The target is phosphinothricin acetyltransferase.

Target sequence: MSTIRFEPIEEQYLPEVLSIYNHYVEHTTVSFHTELLSLAQMRAQIINVPAHYKSYVIIEEQDAQDNSVVSNAESTPVIAGYILITPHKNKQAYDVTAEVTIYLKPGQTGKGLGGKSLTFLEQAGVASGFHVLIATVCTENANSIALFERYGYEKCAHFREVGYKFGRRLDIASYQKIIG

Starting minibinder sequence: SRSFRTLWDNLMEFIEMYNRIRRRARRRGGTSPRDAIALRSAFNAIRYTLYLILRYLAREYFGIDDLDQ

Here is the predicted structure of the unmutated complex.
């Protein structure tokens, strides 16, 4: 049995955050970056931002069981992913709207972390004063689409062929929820 | 390429961070829980970055497209 918690992303966690993101850049259409990010670029996107735009690591802790032998490496909490609340658009009228993003470390999918993360993000969004949350995903990302739809997000846009990666044209879809 | 340079620069920064955290832990007389998470974070990043470097070299100089299969 494991428990999870969310902690603000600090500088010392950026290597793992960057590696998670760069996995998606290199191997998937989850990210529309086609070049790997540097540590400096990730720092600028995560650390050097206004306070109402939030970022968190997902920390997973394995429950210590009675007299089982557990190595220190296996008992150490691990980063299972990271999550974001970021600006929707750079105009003041949009300040009531934020975008949400969930990046799970490869191998951490299918364990309910997406749902727990989205629930946390909505609570954080309300606490930060946002009225609308938007998720924008590549249409190939059926798992993310299913997650957002399950949690009450509604499709509000479909942009055809606006991306290009891996030699093919890509669509995005946006999903929204009014939370506050 | 720009991707290879980014990988190399990231690798060097991760190694520096790992060594810095390790030295800090030694000066404190032990590894705190936060240091343990941070060391694991840096180590995982080093491993993944080395994998990407190997994959880049295999692809660019040997025509091998699938090293992790």
């Amino acid at each position: 049995m494991s428990t999870i918690r969310f902690e603000p992303i600090e500088e010392q966690y950026l290597p793992e955050v960057l590696s998670i993101y760069n996995h998606y850049v290199e191997h998937t259409t989850v990210s529309f970056h086609t070049e790997l990010l540097s540590l400096a670029q990730m720092r600028a996107q995560i650390i050097n931002v206004p306070a109402h735009y939030k970022s968190y690591v997902i920390i997973e802790e394995q429950d210590a069981q009675d007299n089982s032998v557990v190595s220190n490496a296996e008992s150490t909490p691990v980063i299972a992913g990271y999550i974001l609340i970021t600006p929707h658009k750079n105009k003041q009228a949009y300040d009531v709207t934020a975008e949400v993003t969930i990046y799970l470390k490869p191998g951490q999918t299918g364990k309910g972390l997406g749902g727990k993360s989205l629930t946390f993000l909505e609570q954080a969004g309300v606490a930060s004063g946002f009225h609308v949350l938007i998720a924008t995903v590549c249409t190939e990302n059926a798992n993310s689409i299913a997650l957002f739809e399950r949690y009450g997000y509604e499709k509000c846009a479909h942009f055809r062929e606006v991306g290009y990666k891996f030699g093919r044209r890509l669509d995005i879809a946006s999903y929204q929820k009014i939370i506050g | 390429s720009r991707s290879f340079r980014t990988l190399w620069d990231n690798l060097m920064e991760f190694i520096e961070m790992y060594n810095r955290i390790r030295r800090r832990a030694r000066r404190r007389g032990g590894t705190s829980p936060r240091d343990a998470i941070a060391l694991r974070s840096a180590f995982n990043a080093i491993r993944y970055t080395l994998y990407l470097i190997l994959r880049y070299l295999a692809r660019e100089y040997f025509g091998i497209d699938d090293l992790d299969q």

All structures and outcomes here were computed rather than measured, so real binding may differ.

The first trial made two substitutions in the binder, Arg2Leu and Asn44Arg, and the modelled interaction got much weaker. Arg2, in the N-terminal loop, had formed a salt bridge with the target's Glu35, while Asn44 in helix 2 had hydrogen bonded to the target's Glu16. The variant could not be placed reliably on the target. Arginine might seem a natural partner for glutamate, but it may have been too long for this site, and either substitution could have been responsible. The starting design remained the baseline.

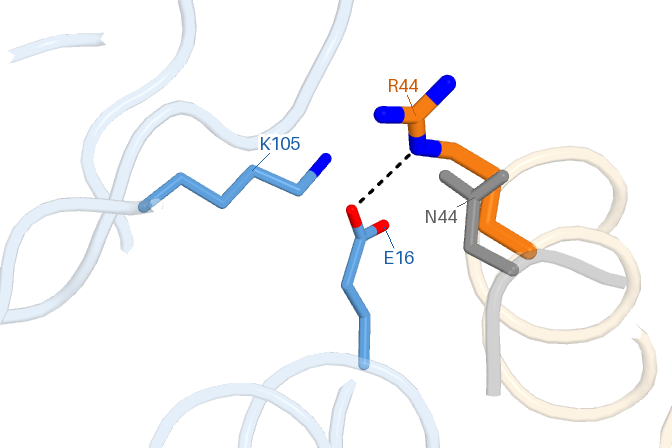
Asn44Arg, with the old side chain in gray, the new one in orange, and the target's Glu16 and Lys105 in blue. In every panel, a dashed line is a polar contact in that particular model; a bond that most other predictions lack is treated as absent in the text.

Trial 2 paired Arg2Leu with Ile37Leu, and the predicted effect was negative. Leu2 gave up the salt bridge and rested against the target's Leu36. In helix 2, Ile37 had nestled among the target's Tyr13, Pro77 and Ile79, and leucine kept those neighbors while adding Ile59 and Val78. The lost charge pair or a subtly poorer fit may have outweighed the wider contact.

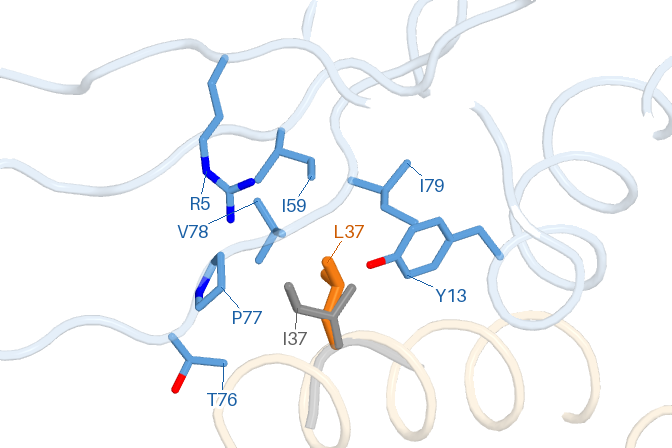
Ile37Leu among target residues including Tyr13, Ile59, Pro77, Val78 and Ile79.

Arg24His and Arg59Ile, combined in trial 3, were predicted to be damaging. Arg24 in helix 1 had only grazed the target's Gln12, whereas Arg59 in helix 2 had formed a salt bridge with the target's Glu26. Neither replacement found a lasting partner. The missing salt bridge was a plausible cause, though it was not tested separately.

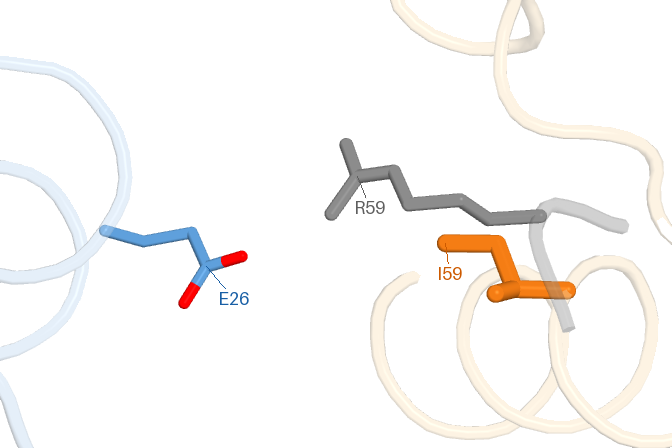
Arg59Ile, shown with the target's Glu26.

Trial 4 introduced Asn10Arg and Phe14His into helix 1, with a strongly negative predicted effect. Asn10 had hydrogen bonded to the target backbone at Leu37 and Leu39, and Phe14 had covered a hydrophobic patch formed by the target's Pro15, Leu18 and Leu39. No dependable bound arrangement emerged for the variant. A long arginine may have been unable to approach the backbone in the same way, and histidine may have been too polar for the patch.

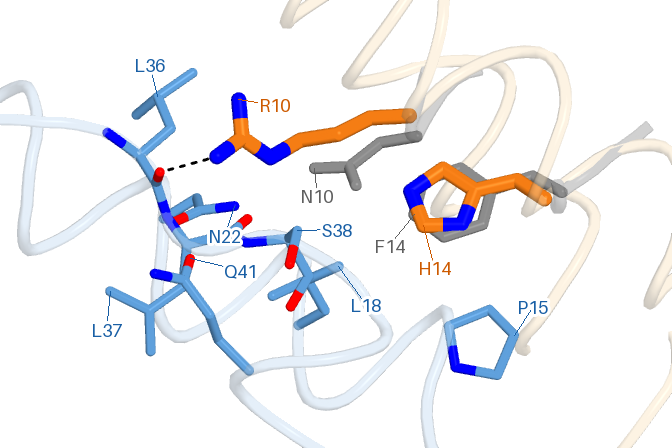
Asn10Arg and Phe14His with target residues including Pro15, Leu18, Leu37 and Ser38.

With Leu7Val and Leu52Asp in trial 5, the modelled interaction stayed about the same. The shorter valine in helix 1 kept only a faint contact with the target's Leu36. In helix 2, Leu52 had lain against the target's Glu26, and aspartate put a like charge beside it. The binder's Tyr48 also lost its contacts with the target's His23 and His27. The contacts did not explain why all this cost so little, and neither substitution was kept.

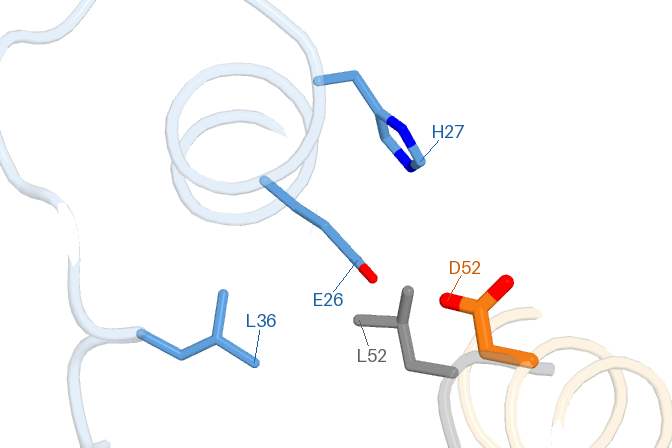
Leu52Asp with the target's Glu26, His27 and Leu36.

The modelled interaction got weaker in trial 6, which combined Glu13Leu and Tyr51His. In helix 1, leucine touched the target's Leu39 just as glutamate had. In helix 2, histidine lost the light contact that Tyr51 had made with the target's His27. The cost may have arisen nearby, since the binder's Tyr48 lost its hydrogen bond to that histidine and its Arg55 lost a salt bridge to the target's Glu26.

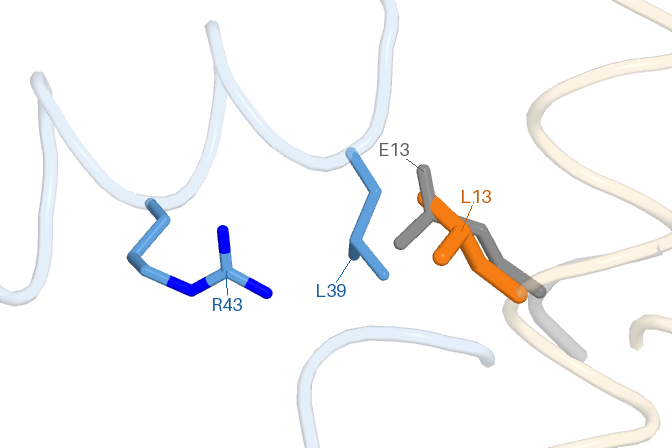
Glu13Leu with the target's Leu39 and Arg43.

Trial 7 combined Arg2Leu with Asn10Asp, and the modelled interaction got stronger. Leu2 traded the salt bridge to the target's Glu35 for a position along its Leu36, Leu37 and Ser38. Asp10 lost the backbone hydrogen bond to the target's Leu37, but kept the one to Leu39 and also packed against that residue. A short carboxylate is a good acceptor for a backbone NH, which may have suited this loop. Nearby, the binder's Thr6 and Leu7 lost contacts with the loop, while its Leu52 reached the target's Leu36. Neither substitution could be credited alone, and both entered the new baseline.

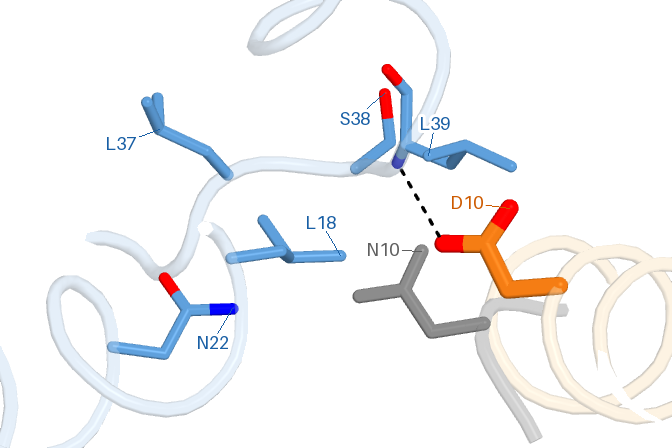
Asn10Asp with the target's Leu18, Asn22, Leu37, Ser38 and Leu39.

Arg24Glu and Ala36Glu were predicted to be tolerated in trial 8. Glu24 lost the hydrogen bond that Arg24 now made to the target's Gln12, while Glu36 in helix 2 leaned on the target's Thr76, which alanine had hardly reached. These changes may have cancelled out, or both may have been minor. The baseline was unchanged.

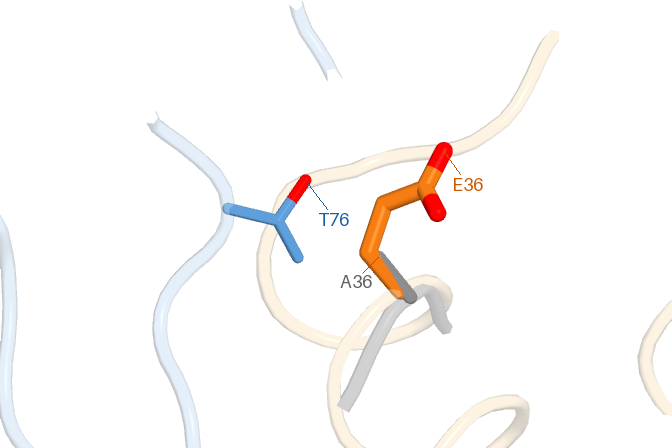
Ala36Glu beside the target's Thr76.

In trial 9, Ala45Gly alone was predicted to be advantageous. Ala45 in helix 2 had pressed against the target's Pro15, whereas glycine only brushed it. One turn away, the binder's Ser41 gained hydrogen bonds to the target backbone at Gln12 and Tyr13. Glycine usually costs a helix some stability, but removing the methyl group may have let this helix settle closer to the target. Gly45 joined the baseline.

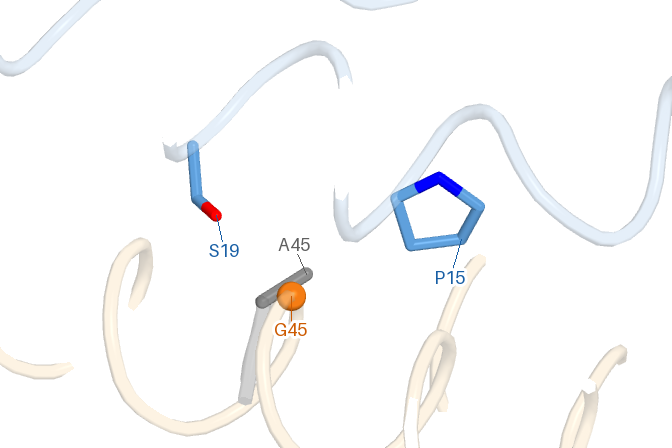
Ala45Gly with the target's Pro15 and Ser19.

Trial 10 changed the same position with Gly45Leu, and the predicted effect was strongly negative. Where glycine had sat lightly against the target's Pro15, leucine left the binder without a trustworthy placement. The order of preference, glycine over alanine over leucine, suggested that there was very little room between the two proteins here.

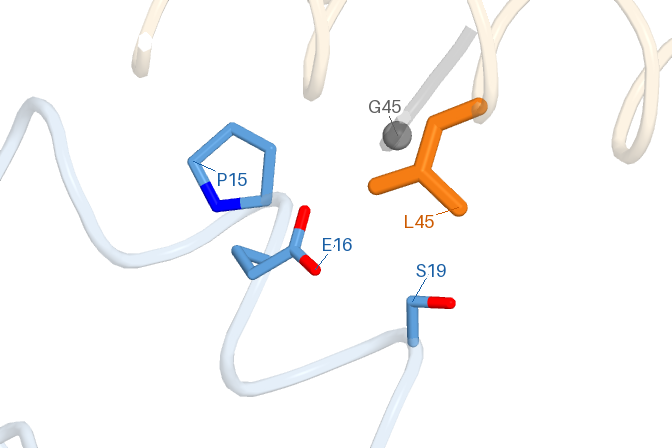
Gly45Leu with the target's Pro15, Glu16 and Ser19.

Arg34Gln, in trial 11, left the modelled interaction essentially unchanged. Arg34 in helix 2 had formed salt bridges with the target's Glu7 and Glu10, while glutamine merely skimmed the target's Gln12 and Tyr13. Salt bridges open to water often contribute little, which may have been the case here. The baseline retained arginine.

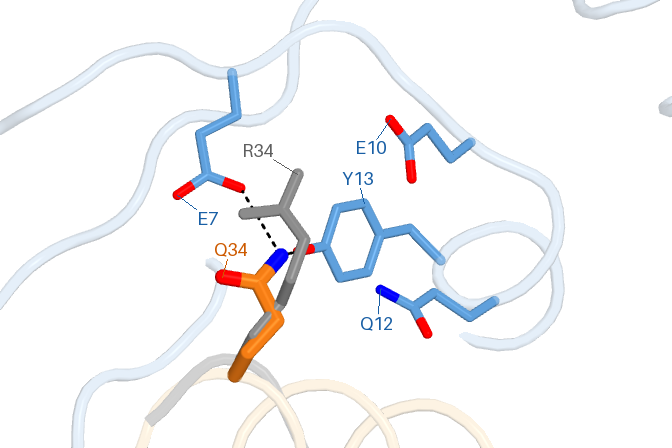
Arg34Gln with the target's Glu7, Glu10, Gln12 and Tyr13.

Trial 12 brought together Ser41Tyr and Tyr51Thr, a pair predicted to be severely damaging. Ser41 had hydrogen bonded to the target backbone at Gln12, Tyr13 and Glu16. Tyrosine instead lay against the target's Glu16 and Ile79, bonding to the latter's backbone. The binder's Ile37 lost contact with the target's Ile59 and Ile79, and its Arg40 left the target's Val78, as though the large ring had displaced this part of helix 2. Thr51 gave up only glancing contacts with the target's Glu26 and His27.

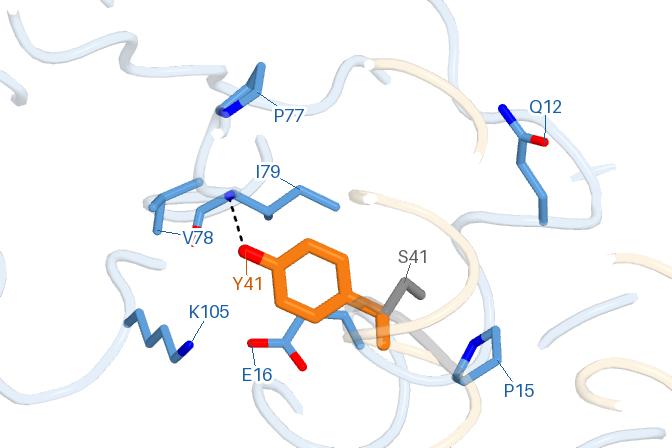
Ser41Tyr with target residues including Gln12, Pro15, Glu16, Val78 and Ile79.

Trial 13 tested Tyr51Thr by itself, and the predicted effect was neutral. Threonine again made no stable contact, so tyrosine's light touch on the target's Glu26 and His27 appeared dispensable. This pointed to Ser41Tyr as the main source of damage in the previous trial. Tyr51 stayed in the baseline.

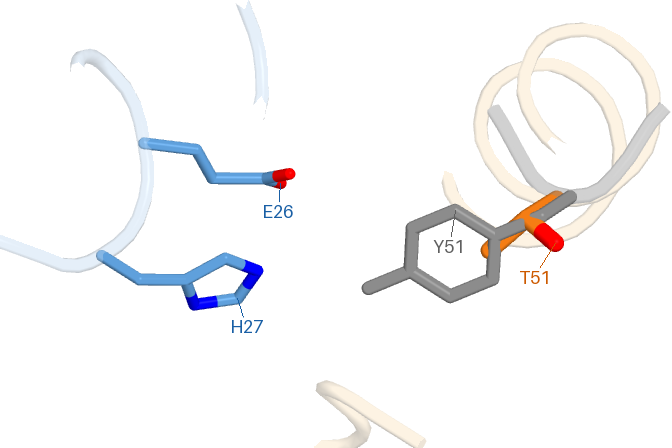
Tyr51Thr with the target's Glu26 and His27.

Asp10Tyr and Arg40Val made the modelled interaction far weaker in trial 14. Tyr10 still hydrogen bonded to the backbone of the target's Leu39 and added contact with Ser38. Around it, however, the binder's Leu2, Glu13 and Phe14 lost their respective contacts with the target's Leu37, Leu39 and Leu18, suggesting that the ring crowded its neighbors. In helix 2, valine lost arginine's contact with the target's Val78 and scarcely reached Glu16, so it may have shared the blame.

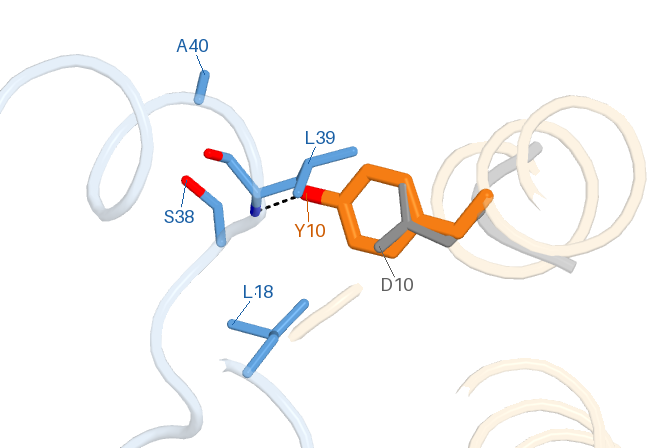
Asp10Tyr with the target's Leu18, Ser38, Leu39 and Ala40.

In trial 15, Arg55Leu was predicted to be tolerated. Arg55 in helix 2 had lain along the target's Glu26 and formed a salt bridge with it, while leucine made only a marginal contact. Meanwhile, the binder's Tyr48 gained contact with the target's His23, and its Tyr51 hydrogen bonded to the target's His27, perhaps making up the difference. The substitution was not carried forward.

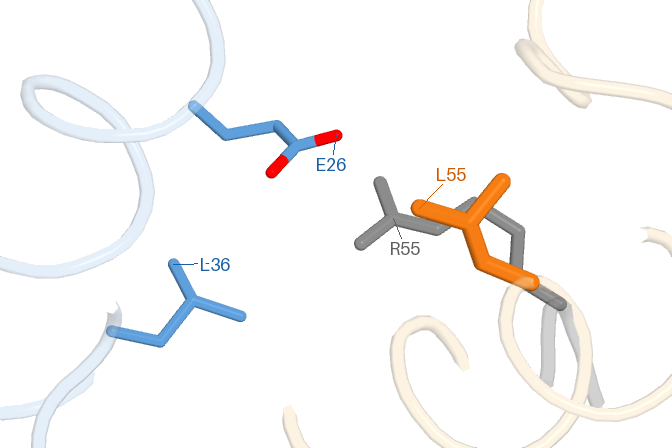
Arg55Leu with the target's Glu26 and Leu36.

Glu13Gln had no appreciable predicted effect in trial 16. The binder's Glu13 had occupied a mixed environment, forming a salt bridge with the target's Arg43 while sitting near the like charge of its Glu11. Glutamine removed both the attraction and the repulsion and preserved contact with the target's Leu39, which may have been an even trade.

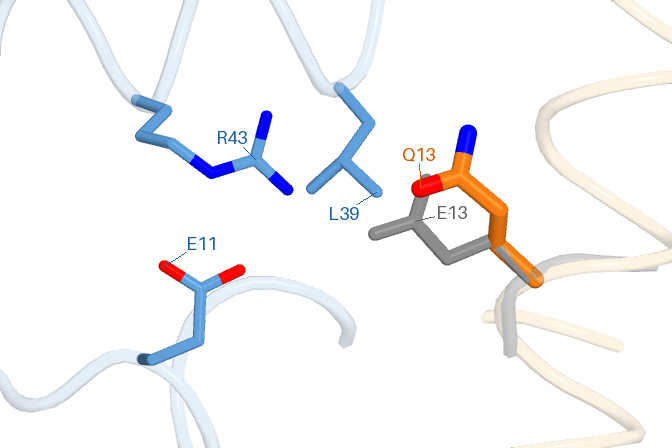
Glu13Gln with the target's Glu11, Leu39 and Arg43.

Trial 17 made Glu13Tyr from the same baseline, and the modelled interaction again held level. Tyrosine stayed against the target's Leu39 and lost the salt bridge to Arg43, but replaced the repulsion from the target's Glu11 with a hydrogen bond. The position seemed to have room for quite different side chains, and glutamate remained in place.

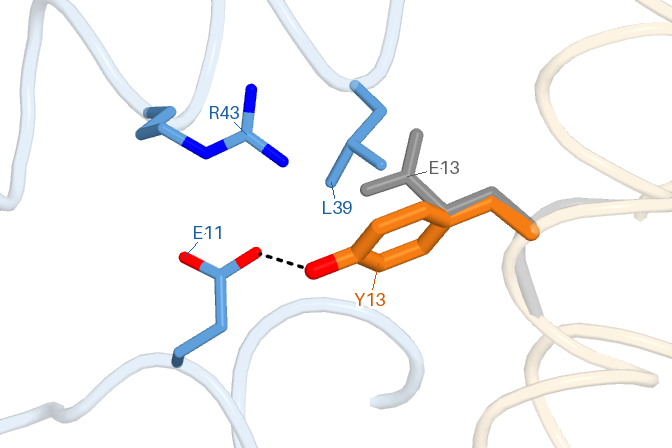
Glu13Tyr with the target's Glu11, Leu39 and Arg43.

Arg55Gly, in trial 18, was predicted to be tolerated without offering a gain. Glycine lost all steady contact with the target, including the salt bridge to Glu26. As with leucine here, the binder's Tyr48 met the target's His23 and its Tyr51 hydrogen bonded to the target's His27, again suggesting that neighbors could compensate.

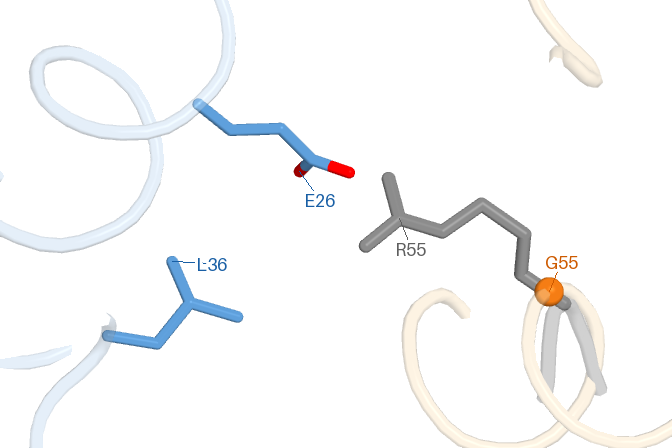
Arg55Gly with the target's Glu26 and Leu36.

The best design was the baseline established in trial 9, carrying Arg2Leu, Asn10Asp and Ala45Gly. Its modelled interaction was much stronger than that of the starting design, and its interface was predicted with confidence.

Final sequence: SLSFRTLWDDLMEFIEMYNRIRRRARRRGGTSPRDAIALRSAFNGIRYTLYLILRYLAREYFGIDDLDQ

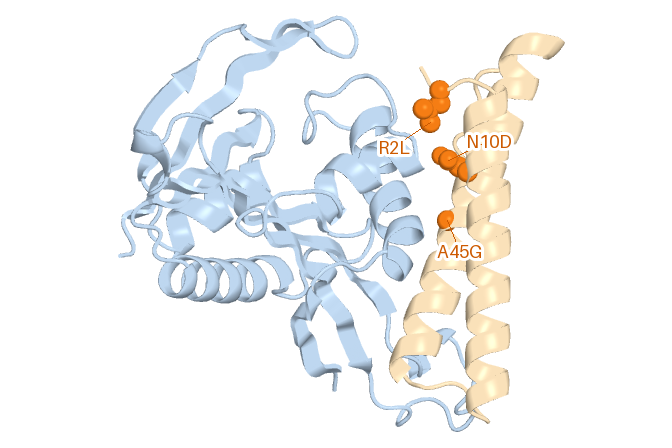
The whole final complex, with the target in pale blue, the binder in pale orange, and the side chains changed by Arg2Leu, Asn10Asp and Ala45Gly as orange spheres.

For this target, the predictions favored small side chains where the binder's helix 2 met the target helix around Pro15. Glycine did best at binder position 45, and Ser41 supplied hydrogen bonds to the target backbone. Along the target's loop from Leu36 to Leu39, they favored the combination of a hydrophobic Leu2 and a short hydrogen bond acceptor, Asp10. The best binder also kept Phe14 and Ile37 on hydrophobic patches, Arg40 against the target's Val78, and Asn44 bonded to the target's Glu16. Variants replacing these residues fared worse, although each included another substitution.

The main thing to avoid, according to the predictions, was bulk at binder positions 41 and 45, and probably at 10 and 44 as well. Binder positions 13, 34, 51 and 55 were more forgiving when changed singly, even when a salt bridge was lost. A close fit and hydrogen bonds to the target backbone appeared to matter more than any of those charge pairs.